A glutamate near the end of one helix stood out on the RNase III domain of Ribonuclease 3 from Borreliella afzelii: a negative charge beside a largely hydrophobic patch. An antibody Fv was modelled against this site and altered step by step. Nothing was measured in a lab, so every structure and every effect described here came from computer prediction.

Target: LSEFLENLSIDFNNFDLLNTALSHSSYSNELDQKSDNNERLEFLGDSVLNLIITDHLYKTYPNKSEGELSKARSYIVSEDSLSSIAREIDLGSYILLGRGEESNDGRNKKGILADAIEAFVGAIYLDSG

Starting antibody: VH: EVQLQQSGTVLARPGASVKMSCEASGYNLIDRAVHWVKQRPGQGLEWIGAILAILGFTSYIQKFKGKAKLTAVTSTTSVYMELSSLTNEDSAVYYCTLNDADDLTQYWGQGTLVTVSA VL: EIVLTQSPVTLSVTPGDSVSLSCRASRDVSNNLHWFQQTSHESPRLLIKYATESASGIPSRFSGSGSGTDFTLSINSVETEDFGMYFCQQTKSQPYTFGGGTKLEIK

Co-folded model of the target and the binder:
Amino acid sequence: LSEFLENLSIDFNNFDLLNTALSHSSYSNELDQKSDNNERLEFLGDSVLNLIITDHLYKTYPNKSEGELSKARSYIVSEDSLSSIAREIDLGSYILLGRGEESNDGRNKKGILADAIEAFVGAIYLDSG
Amino acid sequence: EVQLQQSGTVLARPGASVKMSCEASGYNLIDRAVHWVKQRPGQGLEWIGAILAILGFTSYIQKFKGKAKLTAVTSTTSVYMELSSLTNEDSAVYYCTLNDADDLTQYWGQGTLVTVSA
Amino acid sequence: EIVLTQSPVTLSVTPGDSVSLSCRASRDVSNNLHWFQQTSHESPRLLIKYATESASGIPSRFSGSGSGTDFTLSINSVETEDFGMYFCQQTKSQPYTFGGGTKLEIK
């Protein structure tokens, strides 16, 4: 895990947040004592990503309509785009999955990757603002 | 169509630095990792690293940590690579490249030739 | 670091011949092996992604096979524009690495 952060040149202070961001619900559901999964961080990360992207589109395309900007934003936050981002940084290798999900190749599923990247963004936001 | 346009040929002396650019037209780079690849004359390809602007992430092969620095501008239509403390071993063509989100379409810049000579 | 070994280093053929190029990985890369063509002094071009999937716009005479550690790029009926360098790349783990290349040249 620290190798992953070093490869991305990220300083991370709260590793519990990072572990939560990487914990798929299948993993947390298999523990004797339930731990947090990444769903709440995903919820936060979705808002953070949308803000980043909206700010970028607004500044980059001052002559495009709100409708055009909304369409572009929807493309960038799509499952295909977010899962592609997760693959580009090798996030899937660090996702914690339950045994059933692991045997079904869960770390390569677009939905799991997209959710993990959003949760990761949420964790980064909380860790450094 | 999508095109990655790289900055022009650089002639440099040992010890200098060079900053080269990679600019996209018809494509927004914010959500794509832009990868950089080195090719010395008559030799193969060497991955240097990548930058993902939306999250501010950079990644480098160990050999290029401290040698290469990747940055992106606010508009994310351009990314840059700076090479420091140039030596003859840095004489090469440097390419930028990225994959479209469809995962089967790949774009390459035309390359920036860097020549380092005393 | 995953080492990719390509063979042969040079392959001399006549247009119309069918050829196979080999790439062997030092560790299992699953299907995360990609093939590139570089002709003349142009940028590399993606031919095959994920061992077997043709990239957009690539002629059907190019095909890829293999998984794990042994991979093959096949060219059915080589055309004159196909002469040049061919590289494999793995993206299973960083640092991403390329093979040393196979030169396809006219006999």
């Amino acid at each position: 895990l620290s190798e992953f952060l070093e490869n991305l040149s990220i300083d991370f202070n709260n590793f519990d947040l990072l572990n939560t961001a990487l914990s798929h619900s299948s993993y947390s559901n298999e523990l004797d004592q339930k731990s947090d999964n990444n769903e709440r961080l995903e919820f936060l990360g979705d808002s953070v990503l949308n803000l980043i992207i909206t700010d970028h589109l607004y500044k980059t395309y001052p002559n495009k309509s709100e409708g055009e900007l909304s369409k572009a934003r929807s493309y960038i936050v799509s499952e295909d785009s977010l899962s592609s981002i997760a693959r580009e940084i090798d996030l899937g290798s660090y996702i914690l999955l339950g045994r059933g999900e692991e045997s079904n190749d869960g770390r390569n599923k677009k939905g799991i990757l997209a959710d993990a990247i959003e949760a990761f963004v949420g964790a980064i936001y909380l860790d450094s603002g | 169509e999508v095109q990655l346009q790289q900055s022009g040929t650089v002639l440099a002396r040992p010890g200098a630095s060079v900053k080269m650019s990679c600019e996209a037209s018809g494509y927004n780079l914010i959500d794509r990792a832009v990868h950089w690849v080195k090719q010395r004359p008559g030799q193969g390809l060497e991955w240097i690293g990548a930058i993902l602007a939306i999250l501010g992430f950079t990644s480098y092969i160990q050999k290029f940590k401290g040698k290469a620095k990747l940055t992106a501008v606010t508009s994310t239509t351009s990314v840059y690579m700076e090479l420091s403390s140039l030596t003859n071993e840095d004489s090469a063509v440097y390419y930028c490249t990225l994959n479209d989100a469809d995962d089967l379409t790949q774009y390459w810049g035309q390359g920036t030739l860097v020549t380092v000579s005393a | 670091e995953i080492v990719l070994t390509q063979s042969p280093v040079t392959l001399s053929v006549t247009p119309g011949d069918s050829v196979s190029l080999s790439c062997r990985a030092s560790r299992d890369v699953s299907n995360n092996l990609h093939w590139f063509q570089q002709t003349s002094h142009e940028s590399p071009r993606l031919l095959i992604k994920y061992a077997t999937e043709s990239a957009s716009g690539i002629p059907s005479r190019f095909s890829g096979s293999g998984s794990g550690t042994d991979f093959t790029l096949s060219i059915n009926s080589v055309e004159t524009e196909d002469f040049g360098m061919y590289f494999c790349q793995q993206t299973k783990s960083q640092p991403y690495t390329f093979g040393g290349g196979t030169k396809l040249e006219i006999k």

Numbering runs sequentially along each chain, without an antibody scheme. Antibody residues are marked heavy or light, and all others are the target's. At the start, that glutamate, Glu88, formed a salt bridge with heavy Arg32.

The first step combined heavy N28S, I54K and F57Y. Heavy Asn28 had hydrogen bonded to His56 and Tyr61, heavy Ile54 had rested on Leu49 and Ile53, and heavy Phe57 had sat among Leu8, Ile10, Ile89, Phe120 and Ile124. In silico, affinity declined relative to the starting design. The variant could not be placed reliably, but putting a charge and a hydroxyl against greasy surfaces was a plausible cost.

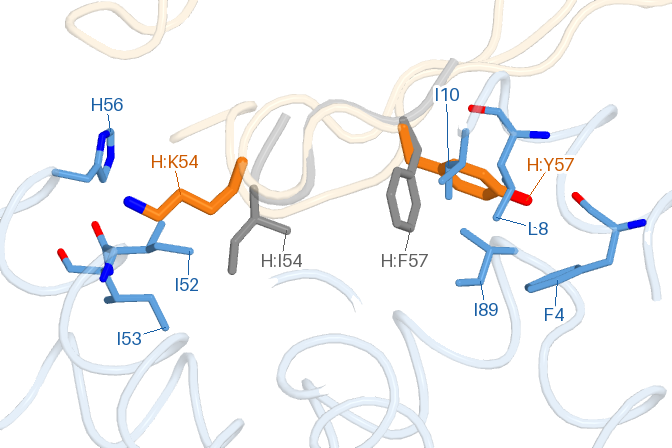
Heavy F57Y and I54K laid onto the earlier pose near Leu8, Ile10 and Ile53, with old side chains gray, new ones orange and target residues blue. In every panel, a dashed line is a polar contact in that particular model; some don't hold up in repeat predictions, and the text doesn't count them.

Next came light Q94L and Y96R. Light Gln94 had only grazed Asn7 and Glu88, and light Tyr96 had brushed Arg87 and Glu88. The model suggested higher affinity than before, and both changes were kept. Light Arg96 formed a salt bridge with Glu88, while the light Leu94 backbone hydrogen bonded to Asn7. Light Lys92 also paired with Asp90, so matching this acidic edge with positive charge probably contributed.

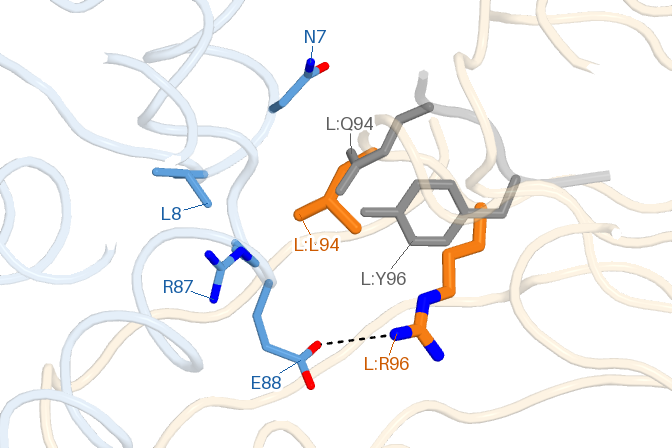
Light Q94L and Y96R beside Asn7, Arg87 and Glu88.

Heavy N28D and D102P replaced the asparagine bonded to His56 and Tyr61 and an aspartate bonded to Tyr75. The pair was expected to raise affinity and was carried forward. Heavy Asp28 kept the hydrogen bonds and settled against both rings, while heavy Pro102 made no lasting contact. A carboxylate may have accepted those bonds better, or proline may have stiffened its loop.

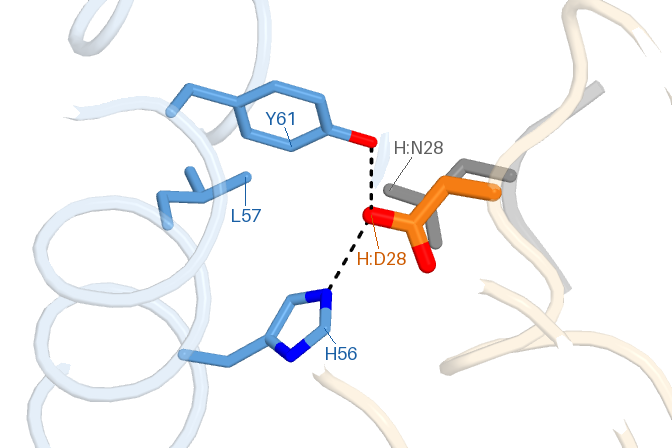
Heavy N28D with His56, Leu57 and Tyr61.

Heavy F57I, N99L and A101L followed. Heavy Phe57 still lay in its hydrophobic cluster, while heavy Asn99 and Ala101 just reached Glu88 and Ser84, respectively. Predicted affinity improved, and all three joined the best design so far. Heavy Ile57 held only Leu8 and Ile10, and heavy Leu99 stayed at the margin. Heavy Leu101 bonded to Ser84 through its backbone and, with heavy Pro102, leaned on Arg87. That fit may have outweighed the lost aromatic contacts and the broken bridge between light Arg96 and Glu88.

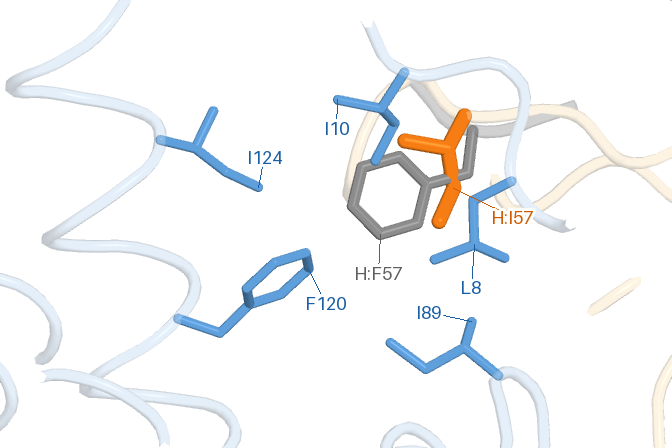
Heavy F57I among Leu8, Ile10, Ile89, Phe120 and Ile124.

The next step paired heavy A33S with light L94Q. Heavy Ala33 had rested against Glu88, and light Leu94 against Asn7 and Ile89, with a backbone bond to Asp90. This pushed computed binding sharply downward, and neither change stayed. Light Gln94 found the Glu88 backbone, but heavy Ser33 hardly met that residue, and light Arg96 lost links it had by then made to Arg87 and Asp90. The nonpolar side chains had probably helped seat their neighbours.

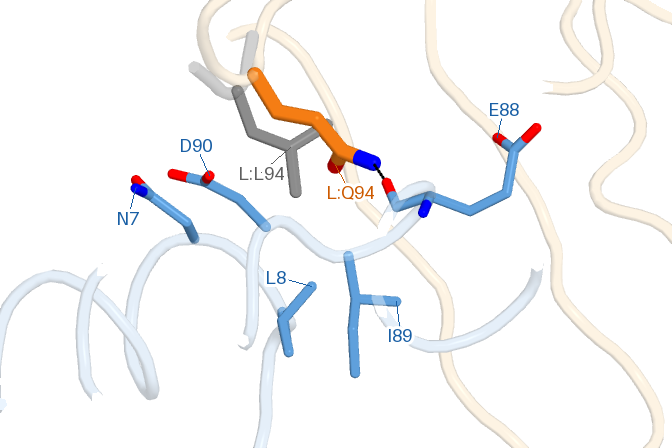
Light L94Q near Asn7, Glu88, Ile89 and Asp90.

Heavy L99D and light R96M altered a leucine that skimmed Glu88 and the arginine that bonded to the Arg87 and Glu88 backbone and paired with Asp90. As modelled, they made the antibody far less sticky. Light Met96 had no stable partner, and heavy Asp99 put negative charge beside Glu88. Lost bonds and charge repulsion could both have contributed.

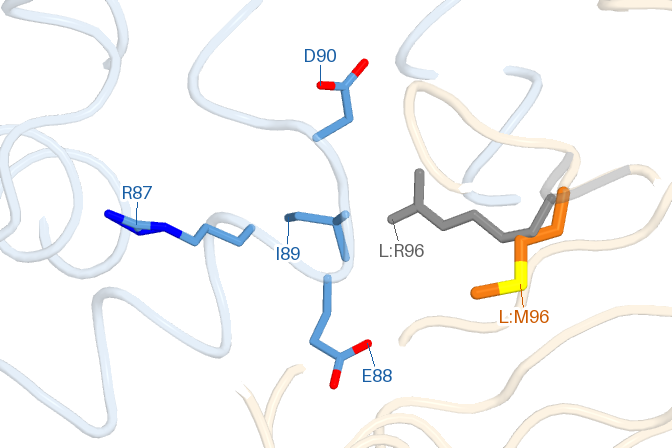
Light R96M beside Arg87, Glu88 and Asp90.

Heavy H35K came with light R27P and S93W. Heavy His35 had hydrogen bonded to Glu88, while light Arg27 had faintly touched Glu3, as light Ser93 had Asp90. In silico, affinity fell far below that of the best design so far. No dependable pose emerged to explain why, although the lysine had offered Glu88 an opposite charge.

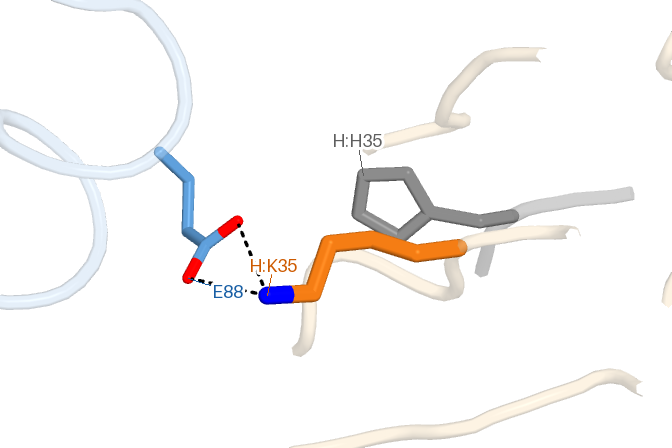
Heavy H35K next to Glu88.

Heavy L101M and light L94I exchanged two leucines, the first contacting Ser84 and Arg87, the second Asn7, Ile89 and Asp90. The model suggested that this left affinity lower than before. Light Ile94 preserved its predecessor's contacts, whereas heavy Met101 merely grazed Glu88, making the more flexible methionine the likelier cause.

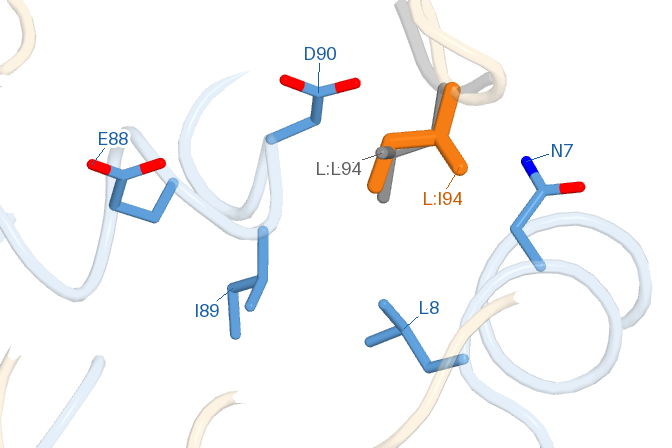
Light L94I with Asn7, Ile89 and Asp90.

Light S93W and L94S changed a serine at the fringe of Asp90 and the leucine lying on Asn7 and Ile89. They were expected to lower affinity greatly. The pose was uncertain, so crowding by tryptophan and loss of the leucine's packing remained only possible reasons.

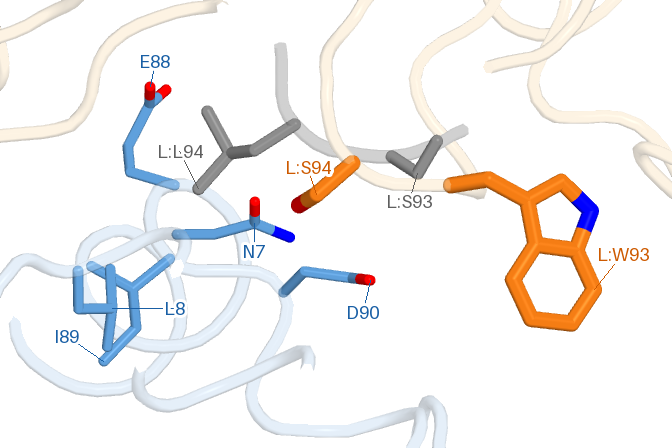
Light S93W and L94S near Asn7, Ile89 and Asp90.

Heavy L99N and light L94Q restored two starting residues, replacing the leucine near Glu88 and the one against Asn7 and Ile89. Predicted affinity was much reduced. Light Gln94 again bonded to the Glu88 backbone, and heavy Leu101 and Pro102 came away from Arg87. Light Arg96 regained its Glu88 salt bridge, which apparently could not make up for the lost packing.

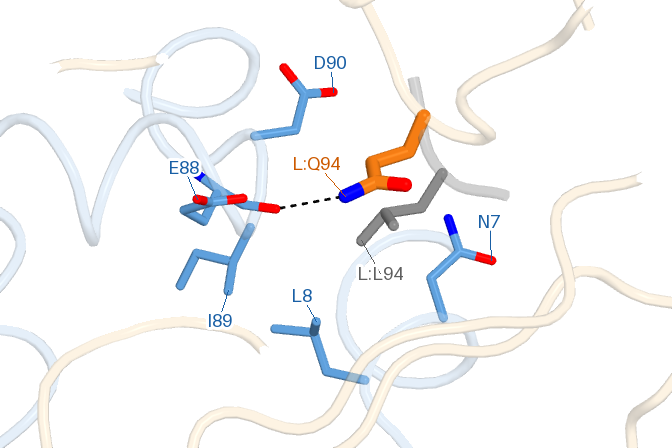
Light L94Q beside Asn7, Glu88 and Ile89.

Light S93E, L94F and R96M together reworked the loop that touched Asn7 and the stretch from Arg87 to Asp90. They drove modelled binding steeply downward. Light Glu93 and Met96 held no steady contacts, and light Phe94 only skimmed Asn7 and Glu88. The loop had lost a positive charge and gained a negative one, probably a poor match for this acidic surface.

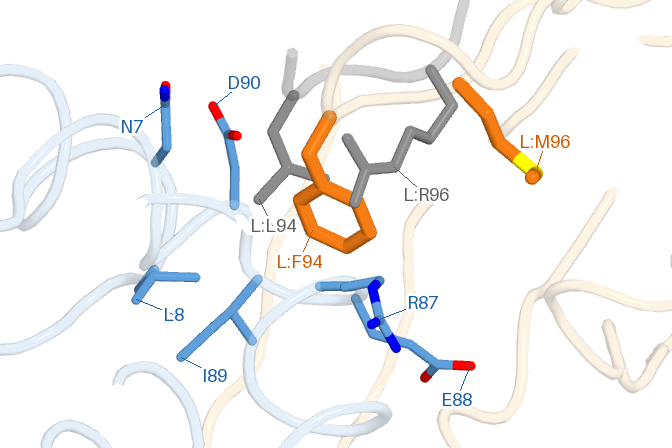
Light L94F and R96M with Asn7, Arg87, Glu88 and Asp90.

Light L94Q and R96W replaced the leucine on Asn7 and Ile89 and the arginine linked to Arg87, Glu88 and Asp90. In the prediction, the antibody became much less sticky. Light Trp96 lay against Glu88 and light Gln94 bonded to Asn7 and Glu88, but heavy His35 lost its Glu88 bond. Tryptophan's bulk seemed a poor substitute for arginine's charge and hydrogen bond donors.

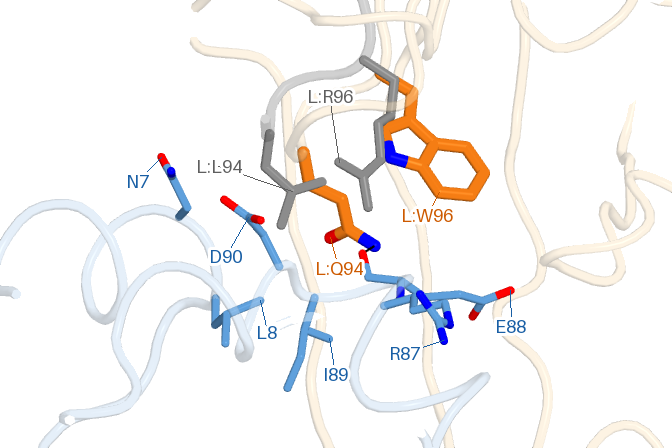
Light L94Q and R96W near Asn7, Arg87, Glu88 and Asp90.

Heavy R32F and D103T came next. Heavy Arg32 by then only brushed Tyr75 and Ser81, and heavy Asp103 had no regular partner. In silico, affinity improved over the best design so far, and both changes were kept. Heavy Phe32 made no steady contact and heavy Thr103 scarcely reached Tyr75, so the benefit was probably indirect. Heavy Asp31 shifted onto Tyr75, heavy Asp100 hydrogen bonded to it, and heavy Ile54 reached Ile76, although bonds to Ser81 and Asn7 were lost.

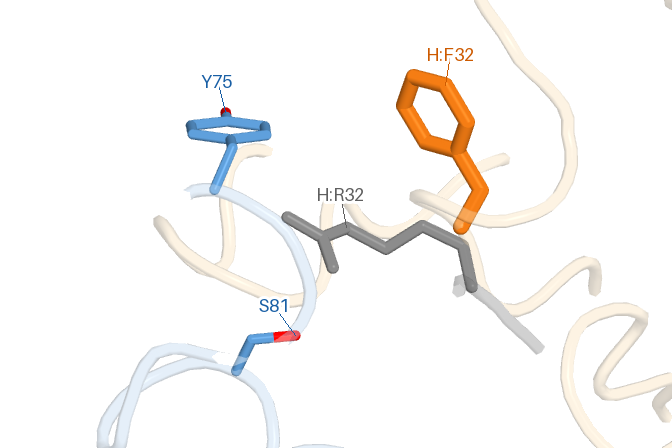
Heavy R32F beside Tyr75 and Ser81.

Heavy I30T and L55F changed an isoleucine resting on His56 and a leucine loosely bordering Ile85, Ile117 and Val121. The model suggested far lower affinity than before. It gave no trustworthy pose, but threonine may have weakened the packing on His56, or phenylalanine may have lacked room.

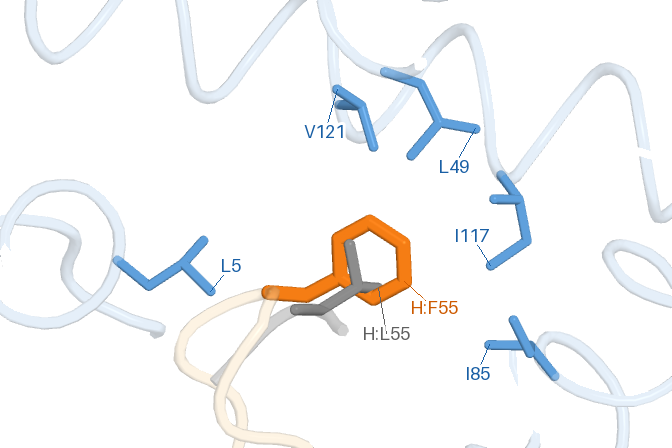
Heavy L55F among Ile85, Ile117 and Val121.

Heavy D31G and A53P were tried with light K92T. Heavy Asp31 had leaned on Tyr75, heavy Ala53 had no consistent contact, and light Lys92 now only grazed Asp90. The set was expected to leave affinity about the same and was not adopted. Heavy Gly31 gave up Tyr75, and heavy Leu101 traded Ile76 for Ser81. Either these positions were tolerant or their effects cancelled.

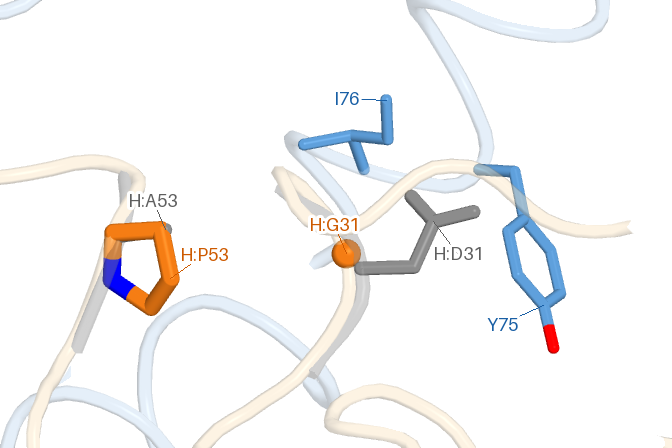
Heavy D31G and A53P near Tyr75 and Ile76.

Heavy L101I and light L94V replaced one leucine nestled against Ile76, Ser84 and Ile85 and another against Asn7, Ile89 and Asp90. Computed affinity was greatly reduced, and no reliable pose was found. Both new side chains branch right next to the backbone, which may have spoiled a fit that depended on leucine's shape.

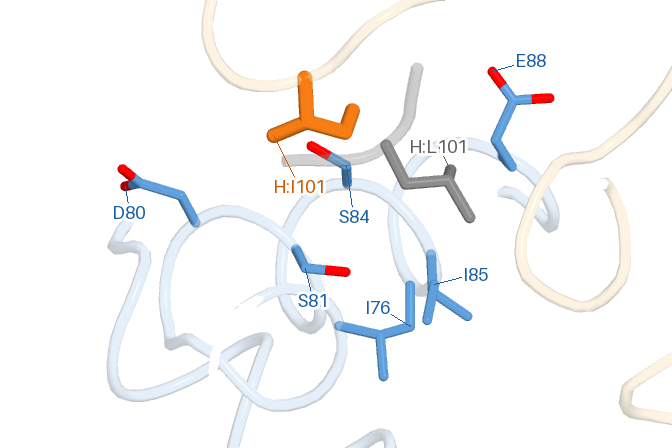
Heavy L101I laid onto the earlier pose beside Ile76, Ser84 and Ile85.

The best design overall carried heavy N28D, R32F, F57I, N99L, A101L, D102P and D103T, with light Q94L and Y96R. It was predicted to bind far better than the start, with a confidently modelled interface.

Final antibody: VH: EVQLQQSGTVLARPGASVKMSCEASGYDLIDFAVHWVKQRPGQGLEWIGAILAILGITSYIQKFKGKAKLTAVTSTTSVYMELSSLTNEDSAVYYCTLLDLPTLTQYWGQGTLVTVSA VL: EIVLTQSPVTLSVTPGDSVSLSCRASRDVSNNLHWFQQTSHESPRLLIKYATESASGIPSRFSGSGSGTDFTLSINSVETEDFGMYFCQQTKSLPRTFGGGTKLEIK

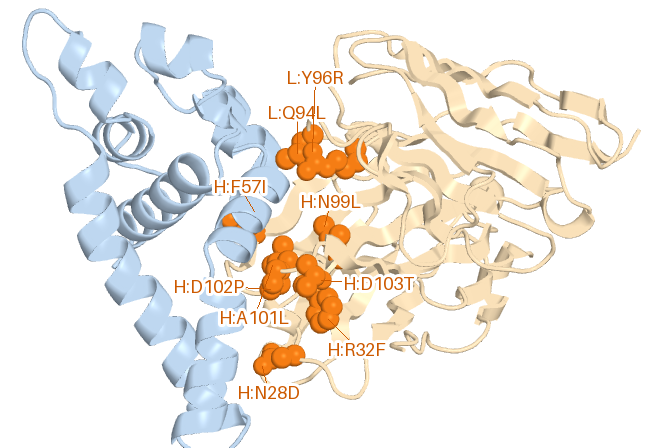
The whole final complex, with the target pale blue, the antibody pale orange and side chains that differ from the start as orange spheres.

The predictions favored a binder that surrounded Glu88 with hydrogen bond donors and close packing: heavy His35 and Ala33 at the glutamate, and light Arg96 on the backbone there and at Arg87. A salt bridge to Glu88 was not required. On either side they favored leucines, light Leu94 on Asn7, Ile89 and Asp90, and heavy Leu101 on Ile76, Ser84 and Ile85. Nonpolar heavy Ile54 and Ile57 covered the hydrophobic patch, heavy Asp28 and Ile30 held the His56 end, and heavy Asp100 and Pro102 met Tyr75.

Because changes always came in groups, no single residue's contribution was isolated. Still, the predictions argued against replacing light Arg96, adding acidic side chains near Glu88 and Asp90, putting charge into the hydrophobic patch, or adding large rings at light position 93 or heavy position 55. They also favored keeping light Leu94 and heavy Leu101 over even close chemical relatives.